# Replacements in an antibody Fv modelled against an archaeal MIP18 family-like protein

A proline flanked by two cysteines marked the site examined here, where helices met loops on an archaeal MIP18 family-like domain-containing protein. The binder was an antibody Fv.

Target sequence: MNRLQKKLQRRLVKAMGNWQDPHMDKPLTDSTYVQAVNISEEGNVRIRYQPSRPHCPCCLIDARALRRHLSEIKGVVSLQLDIVDVPASERWSRLVND

Starting Fv: VH: QVQLVQSGAEVKKPGSSVKVSCKASGGTSIVNVYSWVRQAPGQGLEWMGWILVTLDKTNYAQKFQGRVIITADESSNTAYMELNSLKSEDTAVYYCAKNEFDEPTSPHSHSTLHLAIWGQGTMVTVSS VL: DIVLTQTPLSLPVSLGDQASISCRSSQSVVDSNGNYALHWYLQKPGQSPKLLIYKVSNRASGVPDRFSGSGSGTDFTLKISRVEAEDLGVYFCSQVTYDSIITFGAGTKLELK

In silico complex, binder last:
Amino acid sequence: MNRLQKKLQRRLVKAMGNWQDPHMDKPLTDSTYVQAVNISEEGNVRIRYQPSRPHCPCCLIDARALRRHLSEIKGVVSLQLDIVDVPASERWSRLVND
Amino acid sequence: QVQLVQSGAEVKKPGSSVKVSCKASGGTSIVNVYSWVRQAPGQGLEWMGWILVTLDKTNYAQKFQGRVIITADESSNTAYMELNSLKSEDTAVYYCAKNEFDEPTSPHSHSTLHLAIWGQGTMVTVSS
Amino acid sequence: DIVLTQTPLSLPVSLGDQASISCRSSQSVVDSNGNYALHWYLQKPGQSPKLLIYKVSNRASGVPDRFSGSGSGTDFTLKISRVEAEDLGVYFCSQVTYDSIITFGAGTKLELK
């Protein structure tokens, strides 16, 4: 990773660590929830994310808010929050990312 | 300014089924949840289940598991509640209701399932 | 299942009185920020229920400031500072479980003496 990518990684980890899951006390940086973070040299970010409750509307709303929050971090050009390991994960991802 | 309009009253015999409709008009949120709540005469409120339309996911109260089917038609903005094997104790007013989720304003803010919008109710009478 | 116990079940009042309604939950349901999914509804005679208070203390749109909610843990209270005729009806507390199950208390009937 170049210097920009390392800075963005630190900012993303800090922001996710401050974001509390609506149903669990664990930080989002636990590998159960955030499974991968990929940052391009340009600042395009993709995150693989498993919601704590795949059957809960509150988790869908929370994930949309999380994506918006992370996308506003300095240096982020674009952010995609890919929802994984839940039923209908592709539809989740579309609803979360617009 | 979402409004919910339900189908009309029904009289049913024991052992039959009823399907109540709930049409939403006005703007709807992308996260679209309908709940069904019933109220027997002179009694309190009893939650039956909800459908998250956008993910086609349902959740039912244990009491109604196996007897209730909640569905929705996204194209018509209509939710349905079907209750099977009707008994006299199923005589009640059946309400649909929708959640309005709080928009998070901080990383520590979360939405909840509060029922902000209610239909007018549908009386279902089960008698011989 | 969570059981919500409302007290009193009937609350006779005169117009202008203060009124206080209690809701006790069999389990505390709190999110990671300390917010409770505890809501209050009013059902006036012959009407559908209407949301009154959400998340313990937040008034729904159009609800007058004479209504206030409070509480934490398992004990919650709805207060009406000066009862008006339009406030008569049945008040229900409701709690959403961690598994997104909605429960209701049995209701408190606010009625004239």

Nothing was measured in the laboratory; a predictive model supplied the structures and judged each effect. Each mutant was made from, and compared with, the best design so far, called the incumbent. Numbering is sequential along each chain, with H: and L: marking the binder's heavy and light chains. Unprefixed residues belong to the target.

## H:isoleucine 30 to lysine, L:tyrosine 98 to leucine

This mutant was more likely to bind, by the model, and became the incumbent. The starting Fv had no reliable placement on the target, so its contacts could not be compared. H:Lys30 in CDR-H1 now formed a salt bridge with the terminal Asp98, while L:Leu98 in CDR-L3 rested against His23. Charge pairing and a compact hydrophobic contact may both have helped, but their effects could not be separated.

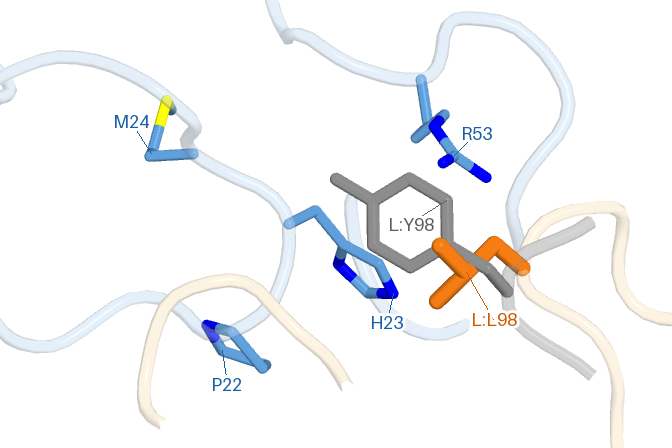
L:tyrosine 98 to leucine near Pro22, His23, Met24 and Arg53, with the old side chain gray, the new one orange and target residues blue. Each close-up shows one of several predicted models, with close polar atoms joined by dashes; the text counts only contacts that most of the models share.

## H:proline 107 to tyrosine

The replacement was predicted to be tolerated, without advantage, and was not kept. In CDR-H3, the proline had lain against Trp19 and His69 and shared a backbone hydrogen bond with Gln20. Tyrosine retained His69 and exchanged the other contacts for packing against Asn18, apparently an even trade.

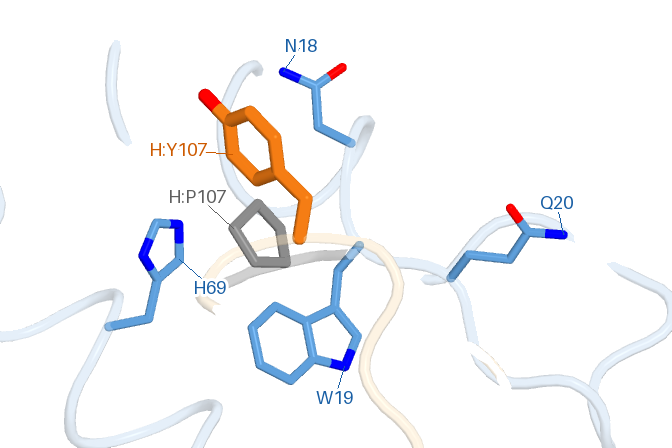
H:proline 107 to tyrosine, shown with Asn18, Trp19, Gln20 and His69.

## H:threonine 54 to glutamate

Predicted affinity rose, and glutamate was carried forward. Both residues packed against Leu95 from CDR-H2, and the new carboxylate formed no salt bridge. The neighbouring H:Leu55, however, gained contact with Leu95, suggesting that the loop had settled more closely against the target's last helix.

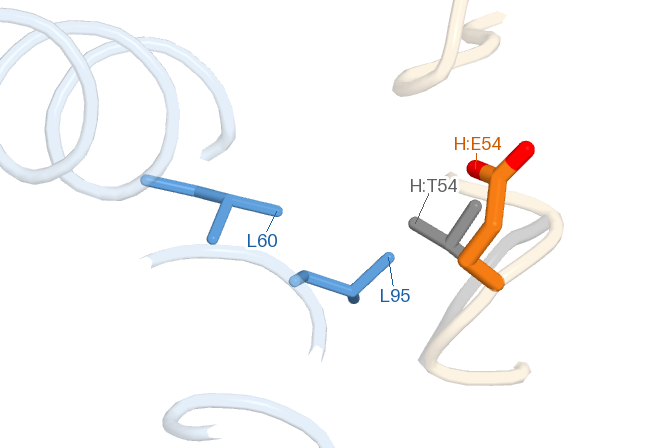
H:threonine 54 to glutamate beside Leu60 and Leu95.

## H:valine 31 to isoleucine, H:alanine 116 to glycine

The pair was predicted to be advantageous and gave a new incumbent. In CDR-H1, valine had touched Leu60 and Ile61; the larger isoleucine kept both and also reached Arg64. Position 116 in CDR-H3 made no consistent contact in either form. Fuller coverage of the hydrophobic patch was a plausible explanation, although an indirect effect of glycine could not be excluded.

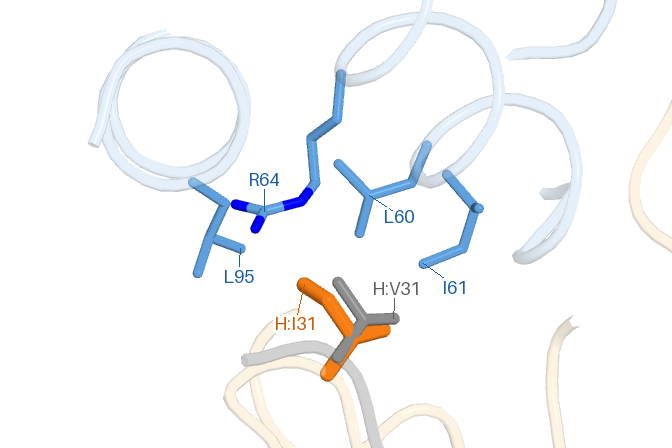
H:valine 31 to isoleucine among Leu60, Ile61, Arg64 and Leu95.

## H:leucine 55 to glutamine, H:proline 104 to valine, L:serine 32 to proline, L:serine 100 to tyrosine

Predicted affinity fell, and all four replacements were discarded. H:Leu55 in CDR-H2 had packed against Arg91, Trp92 and Leu95. Glutamine retained only Trp92, instead hydrogen-bonding to His55 and the backbones of Pro54 and Pro87. Nearby, H:Glu54 lost Leu95 and H:Leu52 lost Leu60.

H:Val104 in CDR-H3 preserved the contact with Ala65. The serines had only grazed the target, whereas L:Pro32 in CDR-L1 met Pro22 and L:Tyr100 in CDR-L3 covered Cys56, Pro57 and Cys58. Disrupted hydrophobic packing around CDR-H2 may have outweighed these gains, though no replacement was isolated.

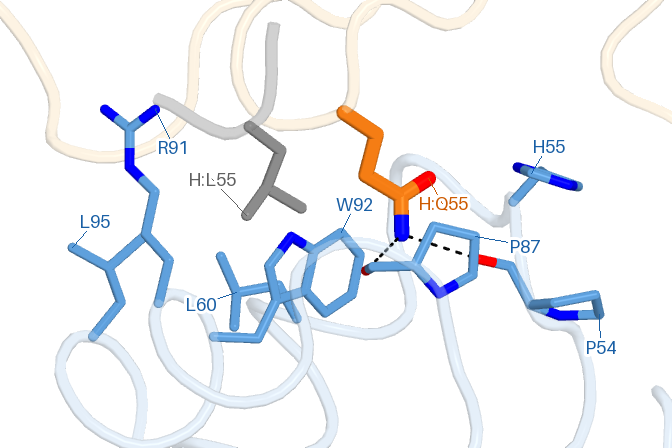
H:leucine 55 to glutamine, shown with Pro54, His55, Pro87, Arg91, Trp92 and Leu95.

## L:asparagine 33 to aspartate

Predicted affinity was essentially unchanged, so the incumbent stayed. The CDR-L1 asparagine had packed against Gln20 and hydrogen-bonded to its backbone. Aspartate, which lacks the amide donor, made no lasting contact. H:His108 and H:His110 formed new hydrogen bonds to Gln20, possibly compensating.

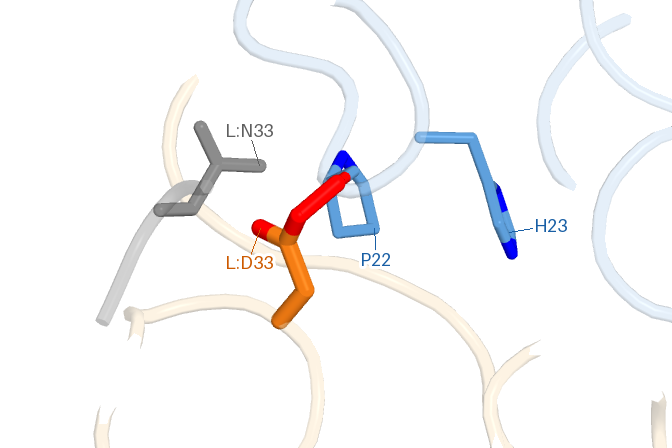
L:asparagine 33 to aspartate near Pro22 and His23, with the old binder superimposed on the new pose.

## H:leucine 55 to phenylalanine, H:serine 111 to glycine, L:asparagine 33 to tyrosine, L:leucine 98 to histidine

By the model, this mutant was less likely to bind, and it was set aside. H:Ser111 in CDR-H3 had packed against Ile61 and hydrogen-bonded to Asp62 and the Cys58 backbone. Glycine, lacking a hydroxyl, kept only the bond from its own backbone to Asp62. L:Tyr33 touched Gln20 without asparagine's hydrogen bond, and L:His98 reproduced leucine's contacts with His23.

H:Phe55 added His55 and Ala88 to leucine's partners, but H:Ile31 lost Ile61, H:Leu52 lost Leu60 and H:Phe101 lost Pro57. Either removal of the serine or crowding by the larger ring could have loosened the centre of the interface.

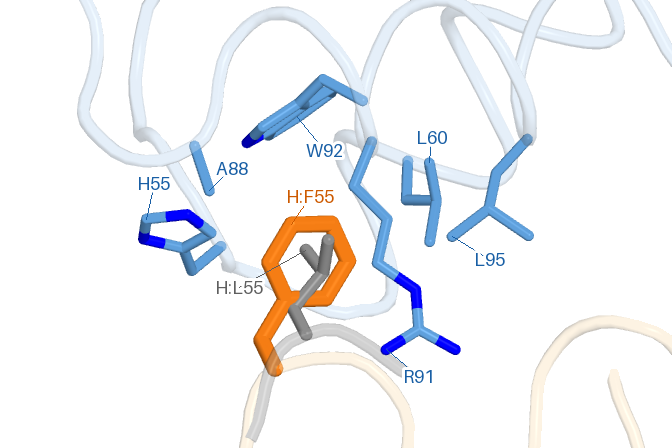
H:leucine 55 to phenylalanine among His55, Leu60, Ala88, Arg91, Trp92 and Leu95.

## H:leucine 52 to phenylalanine, L:aspartate 99 to glutamate

These replacements were predicted to be neutral and were not adopted. Like leucine, H:Phe52 in CDR-H2 lay against Pro57 and Leu60, and L:Glu99 in CDR-L3 preserved the salt bridge with Arg53. Both positions appeared to accept a larger side chain of the same character.

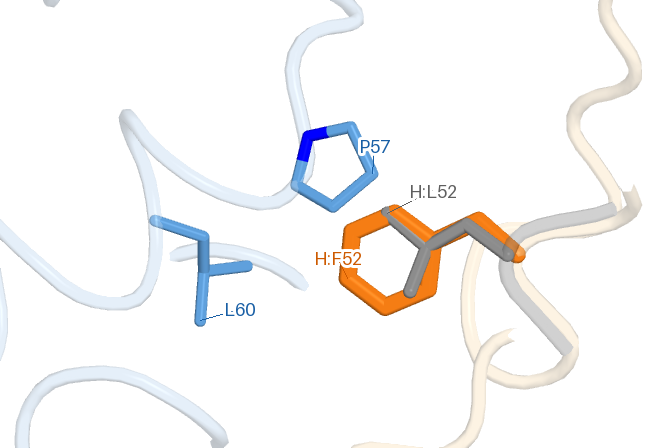
H:leucine 52 to phenylalanine beside Pro57 and Leu60.

## H:phenylalanine 101 to methionine, H:serine 106 to arginine, L:leucine 98 to methionine, L:aspartate 99 to asparagine

The combination was predicted to be damaging and was dropped. In CDR-H3, H:Met101 kept the contacts with Pro57 and Ile61, and position 106 still only brushed Trp19. In CDR-L3, L:Met98 touched His23 but lost the backbone hydrogen bond, while uncharged L:Asn99 gave up the Arg53 salt bridge. H:Pro107 and L:Asn33 also lost their hydrogen bonds to Gln20, although H:His108 gained one to Asn18. The missing charge pair was a plausible cause, but was not tested alone.

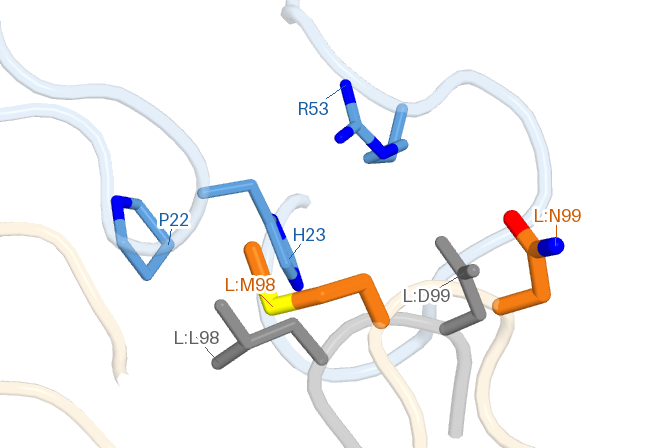
L:leucine 98 to methionine and L:aspartate 99 to asparagine, with Pro22, His23 and Arg53.

## H:valine 33 to alanine, L:asparagine 33 to glutamine

The model rated this mutant less likely to bind, and the incumbent stood. H:Val33 in CDR-H1 had rested on Pro57, which the shorter alanine no longer engaged. L:Gln33 touched Gln20 and Pro22 without asparagine's hydrogen bond. Elsewhere, H:His110 lost a bond to Asp62 and H:His108 gained one to Gln20. Because aspartate had shown the asparagine's bond to be dispensable, lost packing on Pro57 seemed the likelier cause.

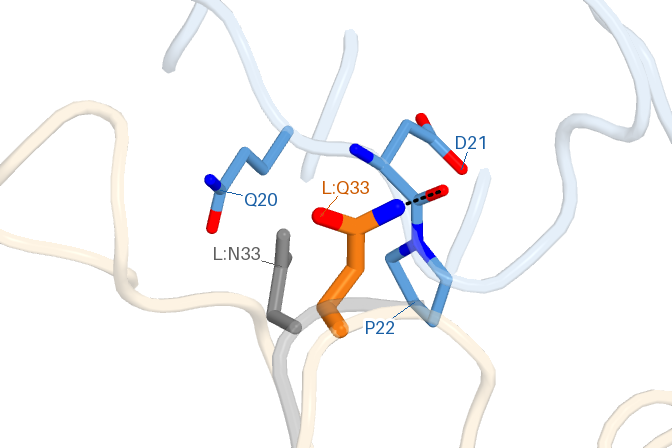
L:asparagine 33 to glutamine beside Gln20, Asp21 and Pro22.

## H:lysine 57 to threonine, L:asparagine 33 to aspartate

Predicted affinity held level, and the pair was not retained. Threonine in CDR-H2 packed against His55 as lysine had, suggesting that this contact needed neither length nor charge. L:Asp33 again let go of Gln20.

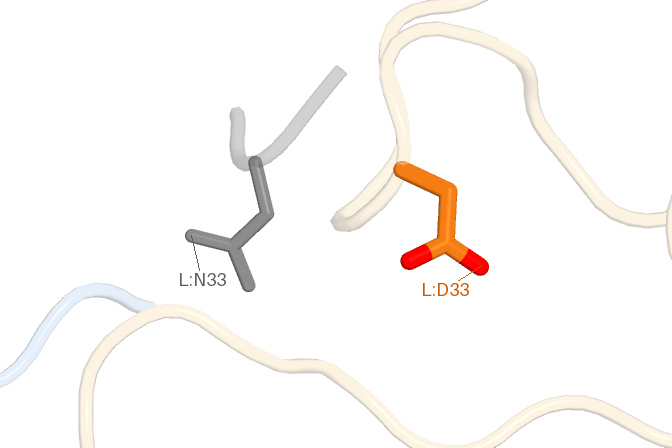
L:asparagine 33 to aspartate, with the old binder overlaid on the new pose and no target residue near enough to draw.

## H:lysine 30 to phenylalanine, L:alanine 37 to valine

Predicted affinity fell with these replacements, and neither was kept. H:Phe30 leaned against Arg64 but could not reproduce lysine's salt bridge with Asp98. H:Leu52 lost Leu60, while H:His110 gained contacts with Gln20 and Asp21. Position 37 in CDR-L1 stayed clear of the target in both forms. The result was consistent with a preference for positive charge near Asp98, though valine may have acted indirectly.

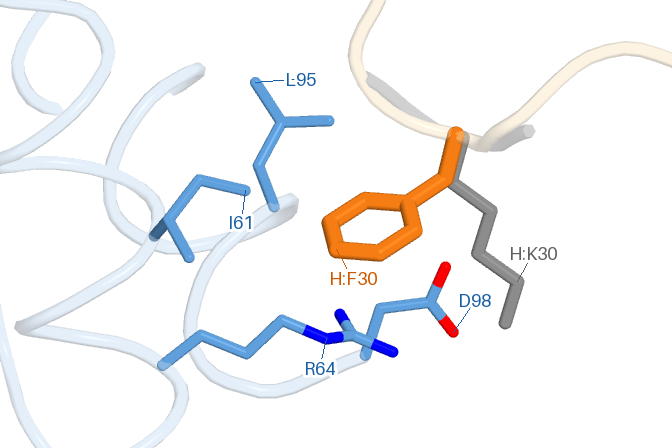
H:lysine 30 to phenylalanine, shown with Ile61, Arg64, Leu95 and Asp98.

## H:lysine 57 to threonine, H:histidine 114 to phenylalanine, L:asparagine 33 to aspartate, L:threonine 97 to aspartate

This mutant was predicted to be advantageous and displaced the incumbent. H:Thr57 only skimmed His55, and L:Asp33 again left Gln20. Neither H:Phe114 in CDR-H3 nor L:Asp97 in CDR-L3 touched the target consistently, nor had their predecessors. H:His108 gained a hydrogen bond to Gln20, and H:His110 lost one to Asp62.

The contacts did not explain the gain. Since H:Thr57 with L:Asp33 had been neutral, the improvement apparently required one or both of the other replacements, perhaps through loop shape.

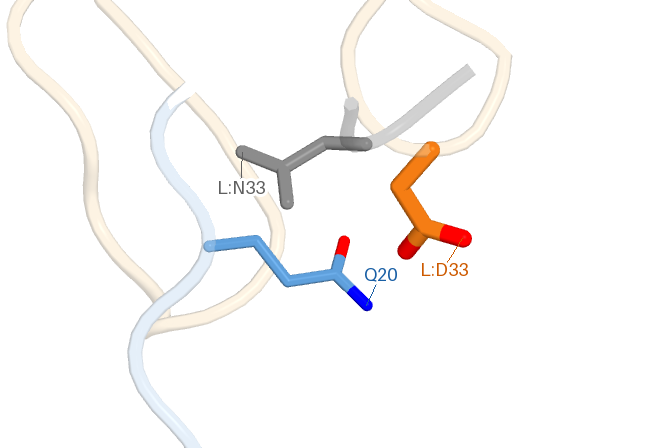
L:asparagine 33 to aspartate near Gln20, with the old binder superimposed on the new pose.

## L:valine 29 to leucine

The replacement was predicted to be tolerated but brought no gain, so valine remained. Neither side chain at this CDR-L1 position made a persistent contact with the target.

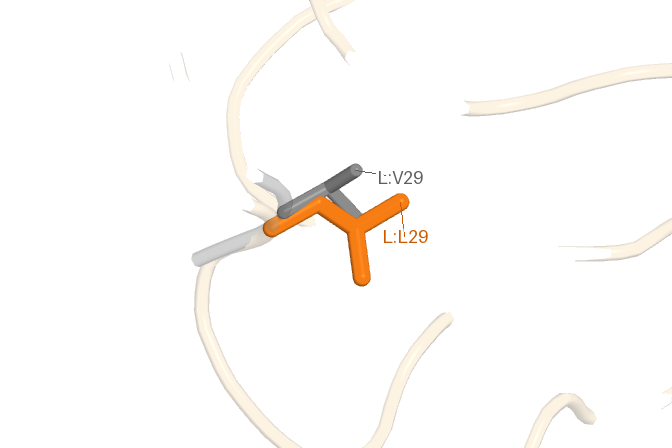
L:valine 29 to leucine, with no target residue close enough to be shown.

## H:serine 29 to phenylalanine, H:threonine 112 to isoleucine

By the model, this mutant was about as likely to bind as the incumbent, which was retained. Position 29 in CDR-H1 remained off the target, and H:Ile112 in CDR-H3 lost threonine's marginal contact with Cys58. H:Glu103 gained a salt bridge with Arg64, but H:Lys30 also approached that like charge. H:Ile31 lost Ile61 and H:Phe101 lost Pro57. These shifts may have roughly cancelled.

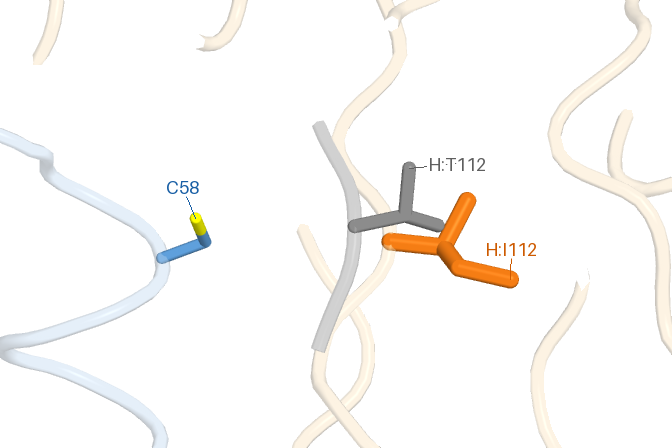
H:threonine 112 to isoleucine near Cys58.

## The final design and the target's preferences

The best design carried H:Lys30, H:Ile31, H:Glu54, H:Thr57, H:Phe114, H:Gly116, L:Asp33, L:Asp97 and L:Leu98. It was far more likely to bind than the starting Fv, by the model, although confidence in its interface was only moderate.

Final Fv: VH: QVQLVQSGAEVKKPGSSVKVSCKASGGTSKINVYSWVRQAPGQGLEWMGWILVELDTTNYAQKFQGRVIITADESSNTAYMELNSLKSEDTAVYYCAKNEFDEPTSPHSHSTLFLGIWGQGTMVTVSS VL: DIVLTQTPLSLPVSLGDQASISCRSSQSVVDSDGNYALHWYLQKPGQSPKLLIYKVSNRASGVPDRFSGSGSGTDFTLKISRVEAEDLGVYFCSQVDLDSIITFGAGTKLELK

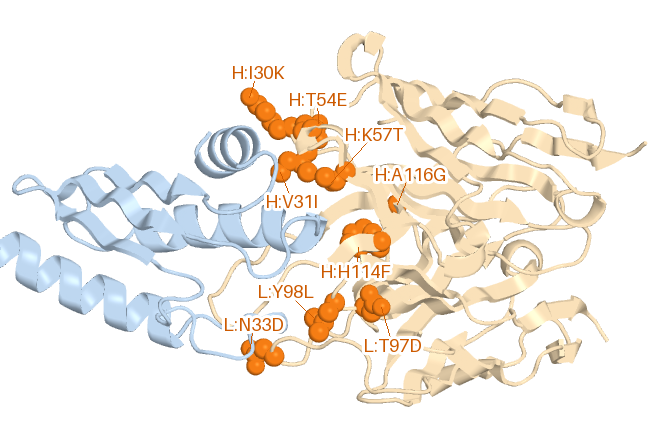
The final complex, with the target pale blue, the binder pale orange and side chains differing from the start as orange spheres.

The predictions favored hydrophobic coverage of Pro57, Leu60 and Ile61, supplied by H:Ile31, H:Val33, H:Trp50, H:Leu52, H:Phe101 and H:Leu113. Beside this patch, H:Leu55 suited Arg91, Trp92 and Leu95, with H:Glu54 also touching Leu95. The small hydroxyl-bearing H:Ser111 linked Cys58 and Asp62. H:Pro107, H:His108, H:His110 and L:Leu98 lined the loop from Trp19 to His23, where individual hydrogen bonds to Gln20 appeared interchangeable.

Around these contacts, the modelled interface paired opposite charges: H:Lys30 with Asp98, H:Glu103 with Arg68, and an acidic residue at L:99 with Arg53.

The predictions argued against removing the charge at H:30 or L:99, shrinking H:Val33 or H:Ser111, and placing glutamine or phenylalanine at H:55. Each of these was tested only alongside other replacements, so the cautions remain inferences. Added contacts did not by themselves raise predicted affinity, and the results favored preserving the central packing and salt bridges over extending the interface at their expense.